User: What surface does this 73-residue minibinder cover on its target, a DinB-like domain-containing protein from Chloroflexota?

Target: MSDASVLRAATPRPELIRTLAATPELVEAMLLSASETSLDTAVPGEWSARVVTAHLRDDEFMVMRLRLERMLVEDAPALVPFDESAWAASRWTGRDTIDDLVADLRMQRAASLHILTRLSDADWVRLGTQPEIGTFDIHWWVEHWVRHDVNHLDQVATSLGLTR

Starting binder: GKRERFIRDLKRFIKDFDWSGIDSEEDLIKKLYKFALHLREFIEQSDNLTVDEKYELISDINPVVAVLRDLAN

Predicted starting complex, target first:
Amino acid sequence: MSDASVLRAATPRPELIRTLAATPELVEAMLLSASETSLDTAVPGEWSARVVTAHLRDDEFMVMRLRLERMLVEDAPALVPFDESAWAASRWTGRDTIDDLVADLRMQRAASLHILTRLSDADWVRLGTQPEIGTFDIHWWVEHWVRHDVNHLDQVATSLGLTR
Amino acid sequence: GKRERFIRDLKRFIKDFDWSGIDSEEDLIKKLYKFALHLREFIEQSDNLTVDEKYELISDINPVVAVLRDLAN
């Protein structure tokens, strides 16, 4: 976030949006290729592919889109931390089918893309603050969002024993 | 119990929210949108709801947030 963050070349905004748009399809392809047993298999202390997918769906409206929306309607709002591990530990008790998770993720991502594709240049530089991150703009937040997607796609692939 | 405490906390949240600065229909819509975003956070942060109860309430609120977002923009 410091000086290194300021100095690095920013990923072009259309590229960020295209990458975010691809995530639900990539997740679906991996999950549909897997056996039901492998969807719930996890190394101790790690999330199964089903739990990671449910996290992506919930994090979309709890954190990623919510923070974007707060930053658009408020001036440098103080954003609330979210304990995703506590949420996942309490929420994912086998109640979500893969079909429902994928459909929900697509719906949630579509809502986020609707906002992102309509942002003005001025919107992209609007600020937010968060205790663990510091101060950032919407451009940085969307770059973080892409990294979050990529990390969880890798996590799903690894959990399923797919290409690394 | 916890339900009674949640309702008490919700009433206080509604009363304490800054409803000032509404001089036009546009101001009202933007205020309602901001309220809906903060309400979602209030629900998530509550010590008086289970995660399942939070999920159900937030799922019911999300369509309202979407409508208010469209109206505000």
């Amino acid at each position: 976030m410091s000086d290194a963050s300021v100095l690095r070349a920013a990923t072009p905004r259309p590229e960020l949006i295209r990458t975010l748009a691809a995530t639900p399809e990539l997740v679906e392809a991996m999950l549909l290729s897997a056996s039901e047993t492998s969807l719930d298999t996890a190394v101790p202390g790690e999330w199964s592919a089903r739990v990671v997918t449910a996290h992506l769906r919930d994090d979309e409206f709890m954190v990623m889109r919510l923070r974007l929306e707060r930053m658009l309607v408020e001036d440098a709002p103080a954003l609330v931390p979210f304990d995703e591990s506590a949420w996942a530990a309490s929420r994912w008790t086998g109640r979500d089918t893969i079909d429902d998770l994928v459909a929900d993720l697509r719906m949630q991502r579509a809502a986020s893309l609707h906002i992102l594709t309509r942002l003005s240049d001025a919107d992209w530089v609007r600020l937010g603050t968060q205790p663990e991150i510091g101060t950032f703009d919407i451009h940085w937040w969307v770059e973080h969002w892409v990294r979050h997607d990529v990390n969880h796609l890798d996590q799903v692939a690894t959990s399923l024993g797919l290409t690394r | 119990g916890k339900r009674e405490r949640f309702i008490r906390d919700l009433k206080r949240f509604i009363k304490d929210f800054d409803w000032s600065g509404i001089d036009s229909e546009e101001d009202l819509i933007k205020k309602l949108y901001k309220f809906a975003l903060h309400l979602r956070e209030f629900i998530e942060q509550s010590d008086n709801l289970t995660v399942d109860e939070k999920y159900e309430l937030i799922s019911d609120i999300n369509p309202v947030v979407a409508v208010l977002r469209d109206l505000a923009n």

Advisor: The binder's second and third helices cover a largely helical surface, where the target's Phe61, Met62, Leu66, Phe82 and Trp87 lie among charged residues such as Arg65, Glu69, Arg70 and Glu74. All structures and binding outcomes here are computed, not measured.

User: What does His38→Lys do in the binder's second helix?

Advisor: His38 rests against target Arg70 and hydrogen-bonds to Glu74. Predicted binding is far weaker than for the starting design, which remains the baseline. No reliable binding arrangement emerges; lysine's positive charge may be unwelcome beside Arg70.

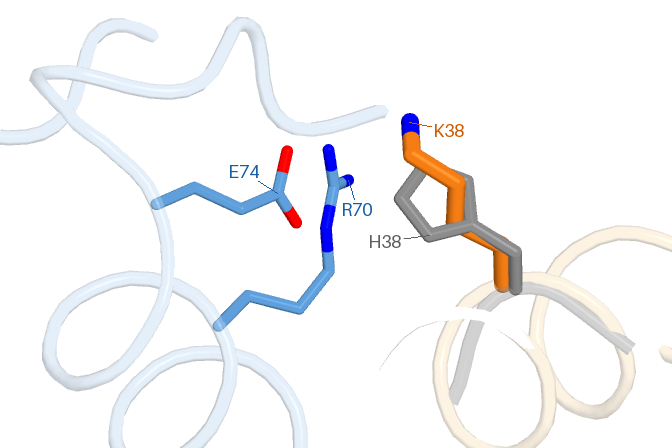
His38→Lys near target Arg70 and Glu74, with the old side chain gray, the new one orange and target residues blue. Here and below, any dashes link polar atoms that lie close in one sampled model; the text follows the consensus of the predictions, so the two can differ.

User: And Tyr33→Arg, on the same helix?

Advisor: Tyr33 touches target Val73 and hydrogen-bonds to Glu69. The mutation is predicted to weaken binding. Arginine keeps only the Val73 contact, suggesting that a ring fits here better than a flexible, charged chain.

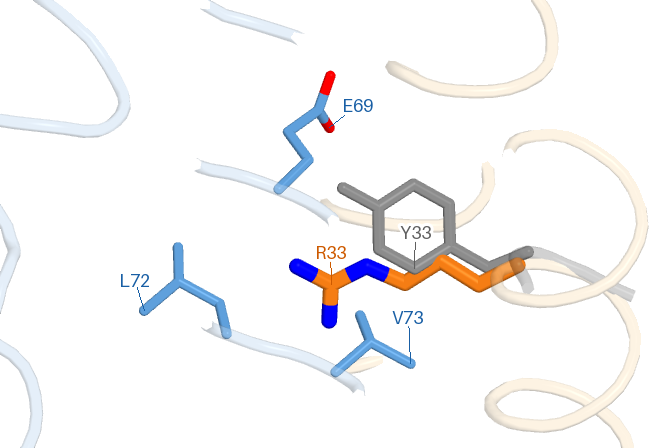
Tyr33→Arg beside target Glu69, Leu72 and Val73.

User: What about Arg8→Lys with Asn62→Glu?

Advisor: Arg8, in the first helix, has no lasting target contact; Asn62, in the third, grazes target Phe61. This design ranks lower. The glutamate forms a salt bridge with target Arg65 and the lysine stays unengaged, so the contacts don't explain the loss.

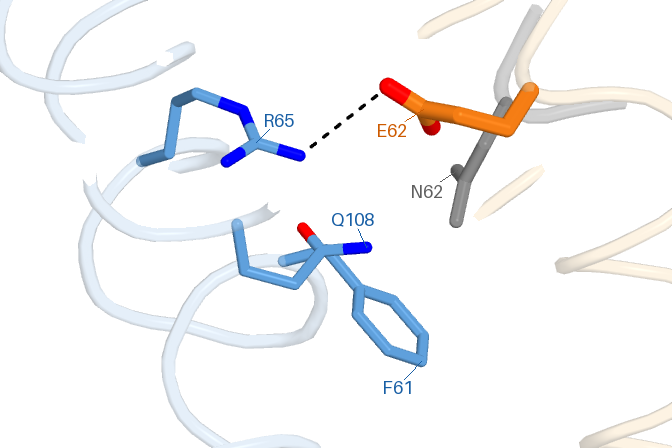
Asn62→Glu with target Phe61, Arg65 and Gln108.

User: How does Val51→Pro fare?

Advisor: Val51, early in the third helix, nestles against target Trp87, Ser90 and Arg91. The result is a predicted loss. Proline reaches only Ser90 here, and its constrained backbone may alter how the helix sits.

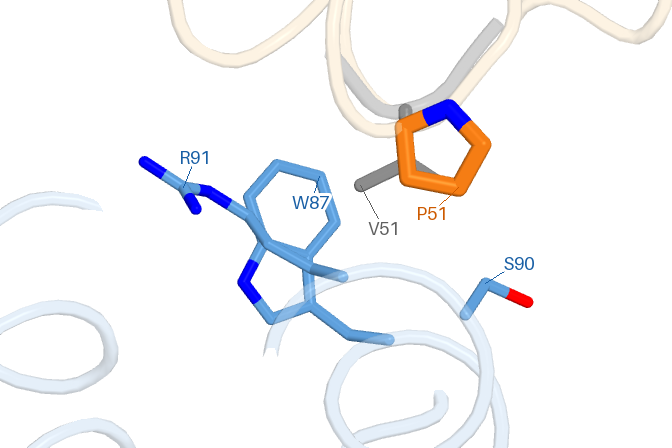
Val51→Pro beside target Trp87, Ser90 and Arg91.

User: What happens with Tyr33→Trp?

Advisor: The tyrosine lies against target Glu69 and Val73. Tryptophan is predicted to strengthen binding, and this design becomes the baseline. It preserves both contacts and the Glu69 hydrogen bond, while binder Lys34 now reaches target Val73, and binder Tyr55 and Asn62 settle against target Phe61. The larger ring may seat the binder more snugly while still donating a hydrogen bond.

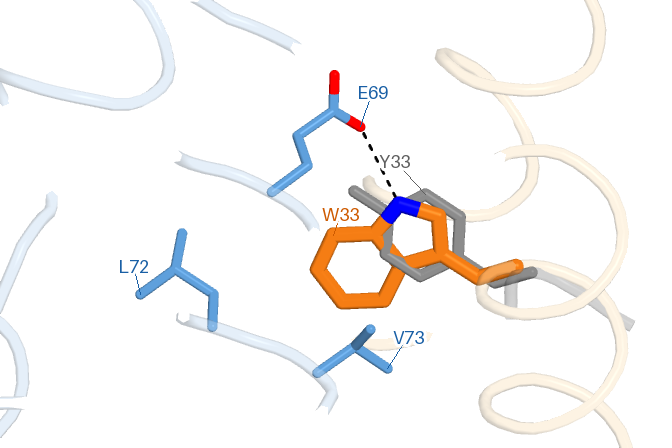
Tyr33→Trp beside target Glu69, Leu72 and Val73.

User: And adding Arg3→Met?

Advisor: Arg3, in the first helix, makes no persistent target contact. Predicted binding is essentially unchanged, so the baseline stays. Methionine makes none either, which probably explains why.

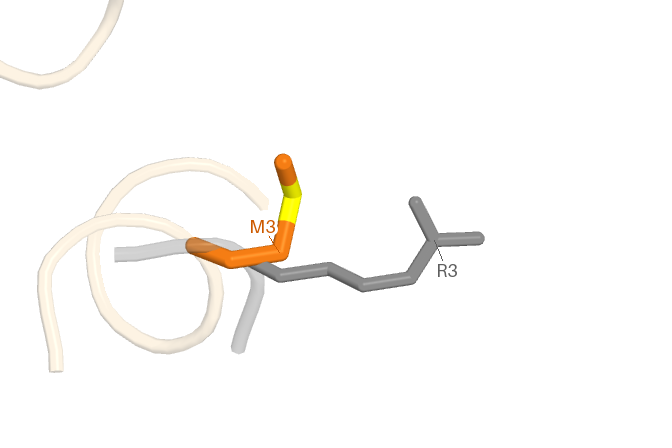
Arg3→Met, with no target residue close enough to draw.

User: What about Val51→Pro with Ser59→Lys?

Advisor: Val51 meets target Trp87, Ser90 and Arg91; Ser59, further along that helix, has no regular partner. Predicted binding is weaker. Proline retains only Ser90, lysine adds no contact, and binder Tyr55 loses target Asp58, possibly reflecting a shifted helix.

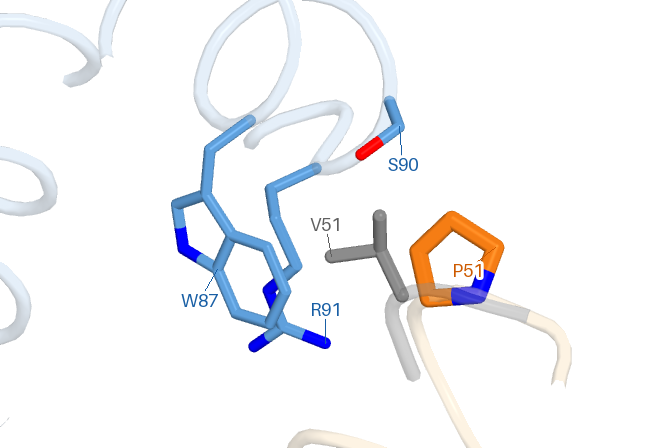
Val51→Pro near target Trp87, Ser90 and Arg91.

User: And Glu44→Ile with Val51→Pro?

Advisor: Glu44, in the second helix, leans on target Met62 and Phe82, and Val51 on the Trp87 patch. The pair ranks lower. Both replacements keep their partners, but binder Trp33 loses its hydrogen bond to target Glu69. That may contribute, though neither mutation can be singled out.

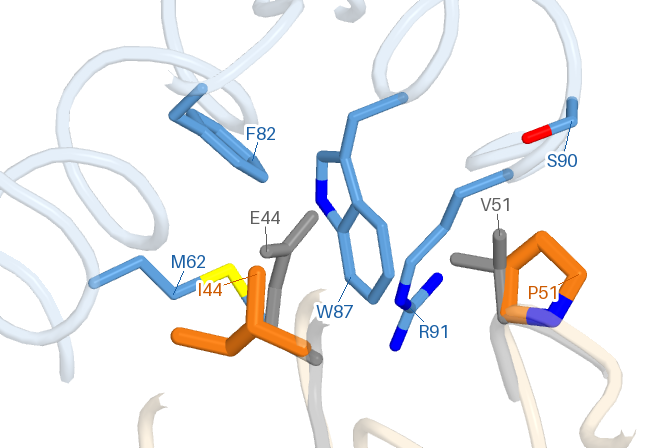
Glu44→Ile and Val51→Pro with target Met62, Phe82, Trp87, Ser90 and Arg91.

User: What does Val51→Pro do alone on the Trp33 baseline?

Advisor: Valine again starts against target Trp87, Ser90 and Arg91. The swap is predicted to weaken binding. Only Ser90 remains in contact, and binder Tyr55 leaves target Asp58. Proline alone is enough for a loss, perhaps through its backbone constraint.

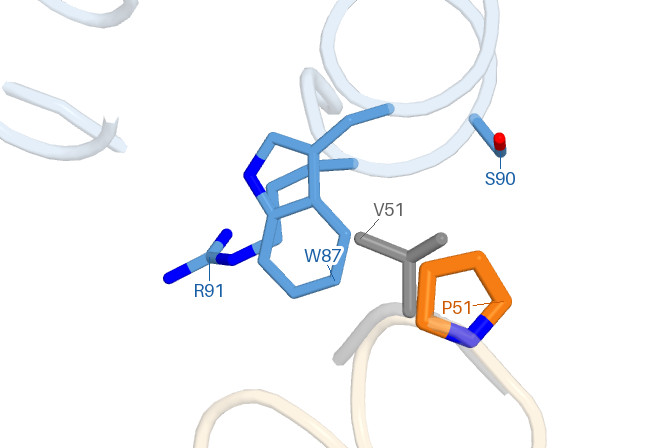
Val51→Pro and target Trp87, Ser90 and Arg91.

User: How about Tyr55→Leu in the third helix?

Advisor: Tyr55 spans target Arg57, Asp58, Phe61, Trp87 and Arg91. This gives a predicted loss. Leucine misses Arg57 and Asp58, and binder Asn62 loses target Phe61. Tyrosine's reach and polar tip probably suit this mixed surface better.

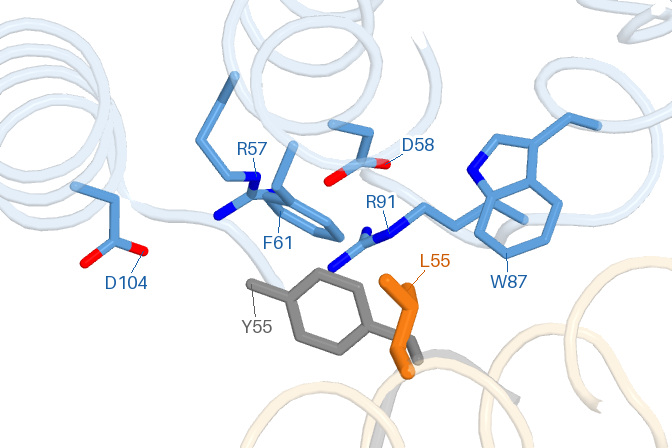
Tyr55→Leu among target Arg57, Asp58, Phe61, Trp87 and Arg91.

User: What comes of Glu44→Trp with Arg69→Thr?

Advisor: Glu44 touches target Met62 and Phe82; binder Arg69, in the third helix, contacts target Ile115 and forms a salt bridge with target Glu69. Predicted binding is much weaker. Tryptophan keeps its position's partners, but threonine keeps only Ile115, and binder Trp33 also loses Glu69. Abandoning that glutamate may be costly, although tryptophan's bulk could matter too.

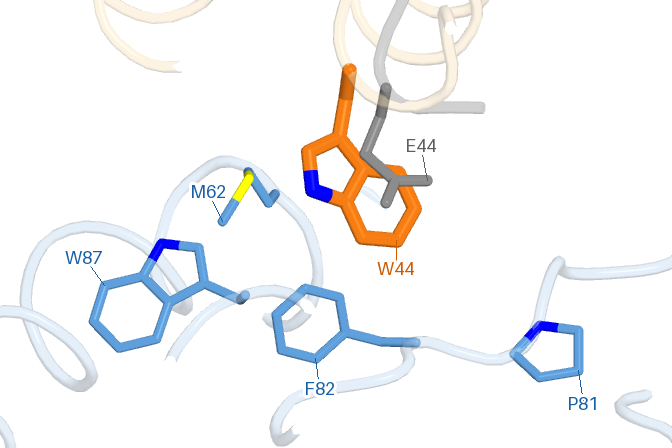
Glu44→Trp with target Met62, Pro81, Phe82 and Trp87.

User: And Asn62→Glu by itself?

Advisor: In this baseline, Asn62 rests on target Phe61. The design ranks about level and is not carried forward. Glutamate trades that contact for a salt bridge with target Arg65, perhaps an even exchange, since charged groups must shed water to pair.

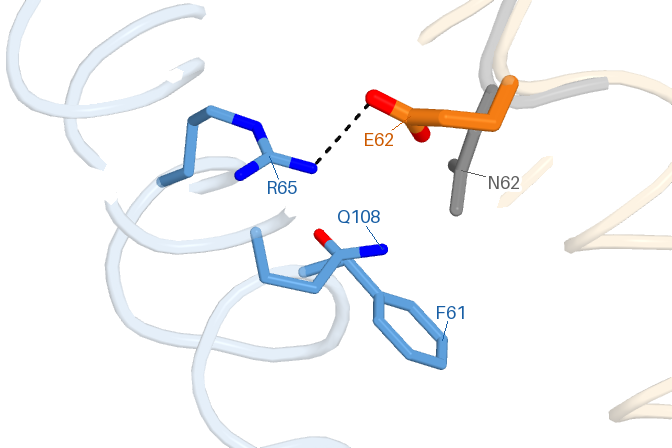
Asn62→Glu near target Phe61, Arg65 and Gln108.

User: What about Glu41→Asp with Arg69→Lys?

Advisor: Glu41, in the second helix, forms a salt bridge with target Arg70 and touches Leu66 and Val80; binder Arg69 meets target Glu69 and Ile115. The predicted loss is large. Aspartate keeps the bridge and Val80 but misses Leu66, lysine retains only Ile115, and binder Trp33 loses its hydrogen bond. Preserving charge is apparently insufficient: length and shape seem to matter at one or both positions.

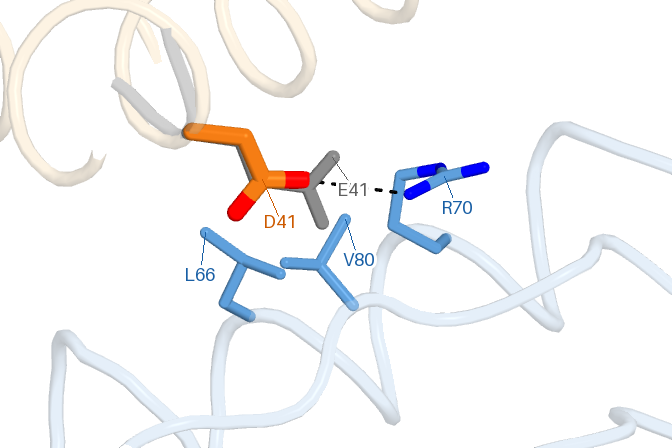
Glu41→Asp beside target Leu66, Arg70 and Val80.

User: And Glu41→Lys with Glu44→Ile?

Advisor: Glu41 pairs with target Arg70, while Glu44 lies on target Met62 and Phe82. This design ranks far lower. It has no dependable modelled placement, so its contacts are unknown. Reversing the charge facing Arg70 is a plausible cause.

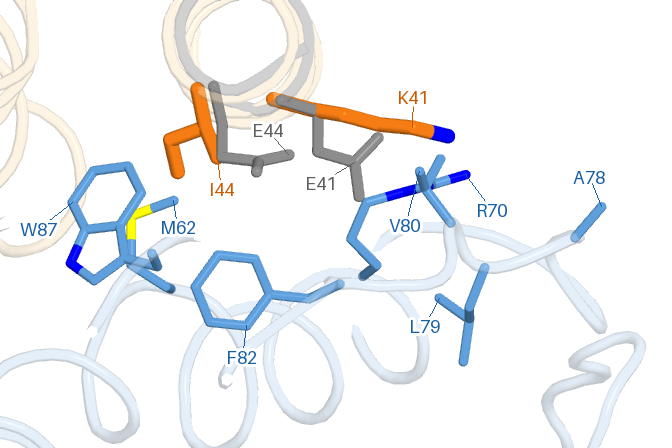
Glu41→Lys and Glu44→Ile laid onto the baseline's pose, near target Met62, Arg70, Val80 and Phe82.

User: How does Val51→Ile with Asp70→Met fare?

Advisor: Val51 contacts target Trp87, Ser90 and Arg91; binder Asp70, late in the third helix, skims target His114. Together the mutations are predicted to weaken binding. Isoleucine keeps valine's partners and methionine has no stable contact, leaving no clear explanation.

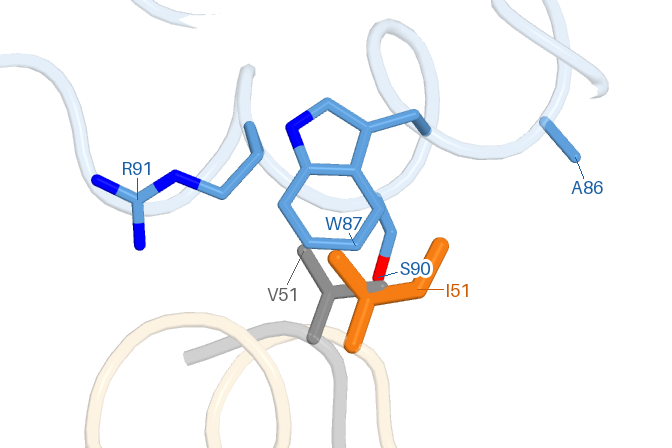
Val51→Ile with target Ala86, Trp87, Ser90 and Arg91.

User: What about Arg40→Val with Glu44→Ile?

Advisor: Arg40, in the second helix, touches target Leu66 and forms a salt bridge with Glu69, but sits near the target's likewise positive Arg65. Glu44 covers target Met62 and Phe82. Predicted binding is stronger, and both mutations join the baseline. Valine keeps Leu66 and isoleucine keeps Met62 and Phe82, though binder Tyr55 loses target Trp87. Less repulsion and a better hydrophobic match may outweigh the lost bridge, but each mutation's share is unknown.

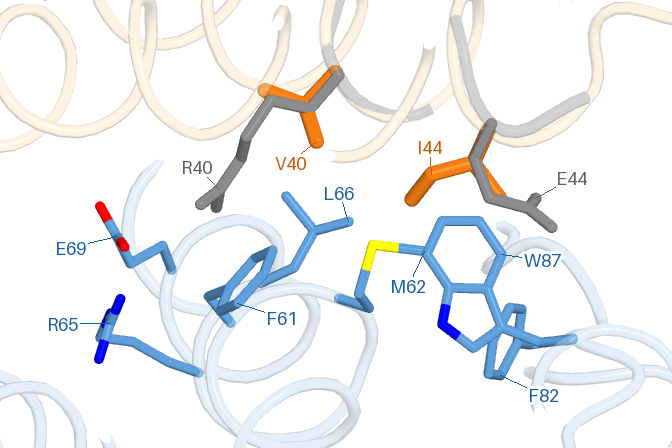
Arg40→Val and Glu44→Ile with target Met62, Arg65, Leu66, Glu69 and Phe82.

User: And Lys34→Ile with Val51→Pro?

Advisor: Lys34, in the second helix, touches target Val73 and forms a salt bridge with Glu74; Val51 meets the target's Trp87 patch. Predicted binding hardly changes, and the baseline stands. Isoleucine contacts both partners without the bridge, proline retains all of valine's, and binder Lys30 gains target Val73. Added nonpolar contact might offset a cost from proline.

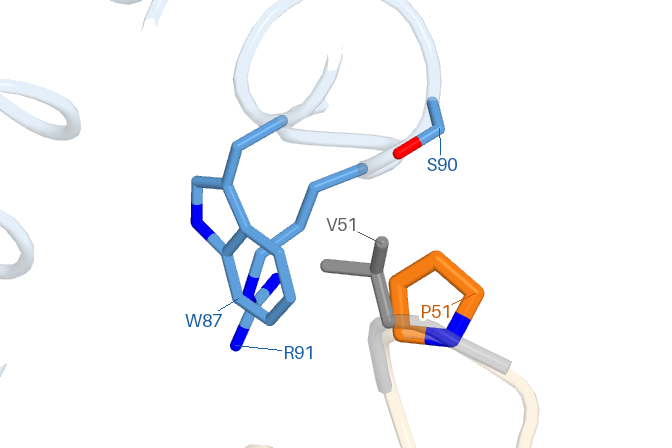
Val51→Pro facing target Trp87, Ser90 and Arg91.

User: What does Asp70→Glu do?

Advisor: Binder Asp70 only brushes target His114. The design ranks about the same and is not kept. The longer glutamate hydrogen-bonds to His114, but a bond at the interface's edge probably competes with water.

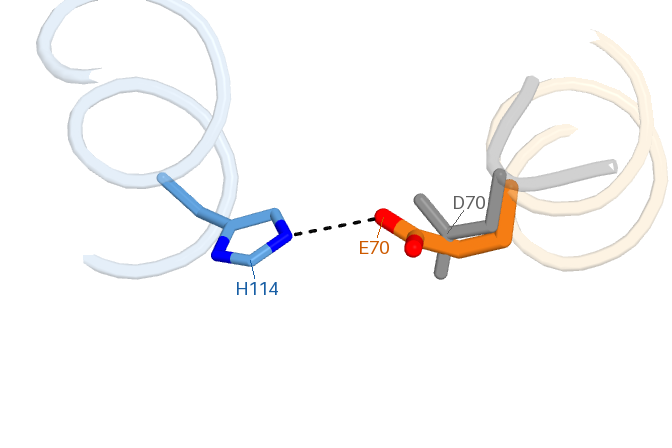
Asp70→Glu beside target His114.

User: Which design is best overall?

Advisor: The one carrying Tyr33→Trp, Arg40→Val and Glu44→Ile. Its interface is confidently modelled, and its predicted binding is far stronger than the starting binder's.

Final binder: GKRERFIRDLKRFIKDFDWSGIDSEEDLIKKLWKFALHLVEFIIQSDNLTVDEKYELISDINPVVAVLRDLAN

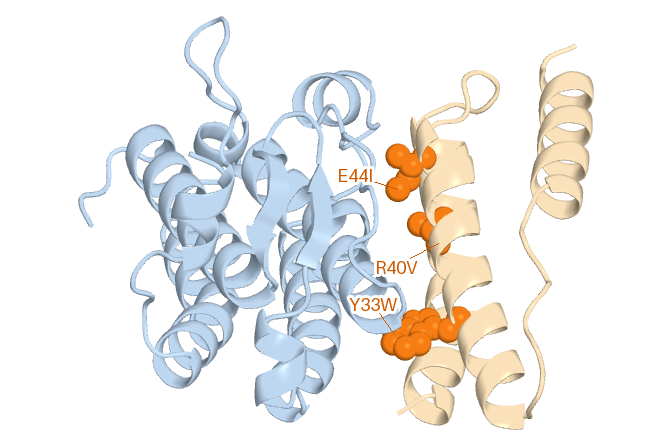
The final complex, with the target pale blue, the binder pale orange and side chains that differ from the start as orange spheres.

User: So what does this target want from a binder?

Advisor: On the binder's second helix, the predictions favor a large aromatic hydrogen-bond donor at 33 for target Glu69, with histidine at 38 and glutamate at 41 around target Arg70. They also favor valine at 40 and isoleucine at 44, as a pair, against the target's hydrophobic Leu66, Met62 and Phe82. On the third helix, they favor keeping Val51 by target Trp87, Tyr55 across target Arg57 and Phe61, and Arg69 paired with target Glu69.

They argue against arginine at binder position 33, lysine at 38, leucine at 55 and generally proline at 51. Changing binder Glu41 or Arg69 also looks risky, though that evidence comes only from paired mutations. An extra salt bridge or hydrogen bond from binder position 62 or 70 brings no predicted gain by itself.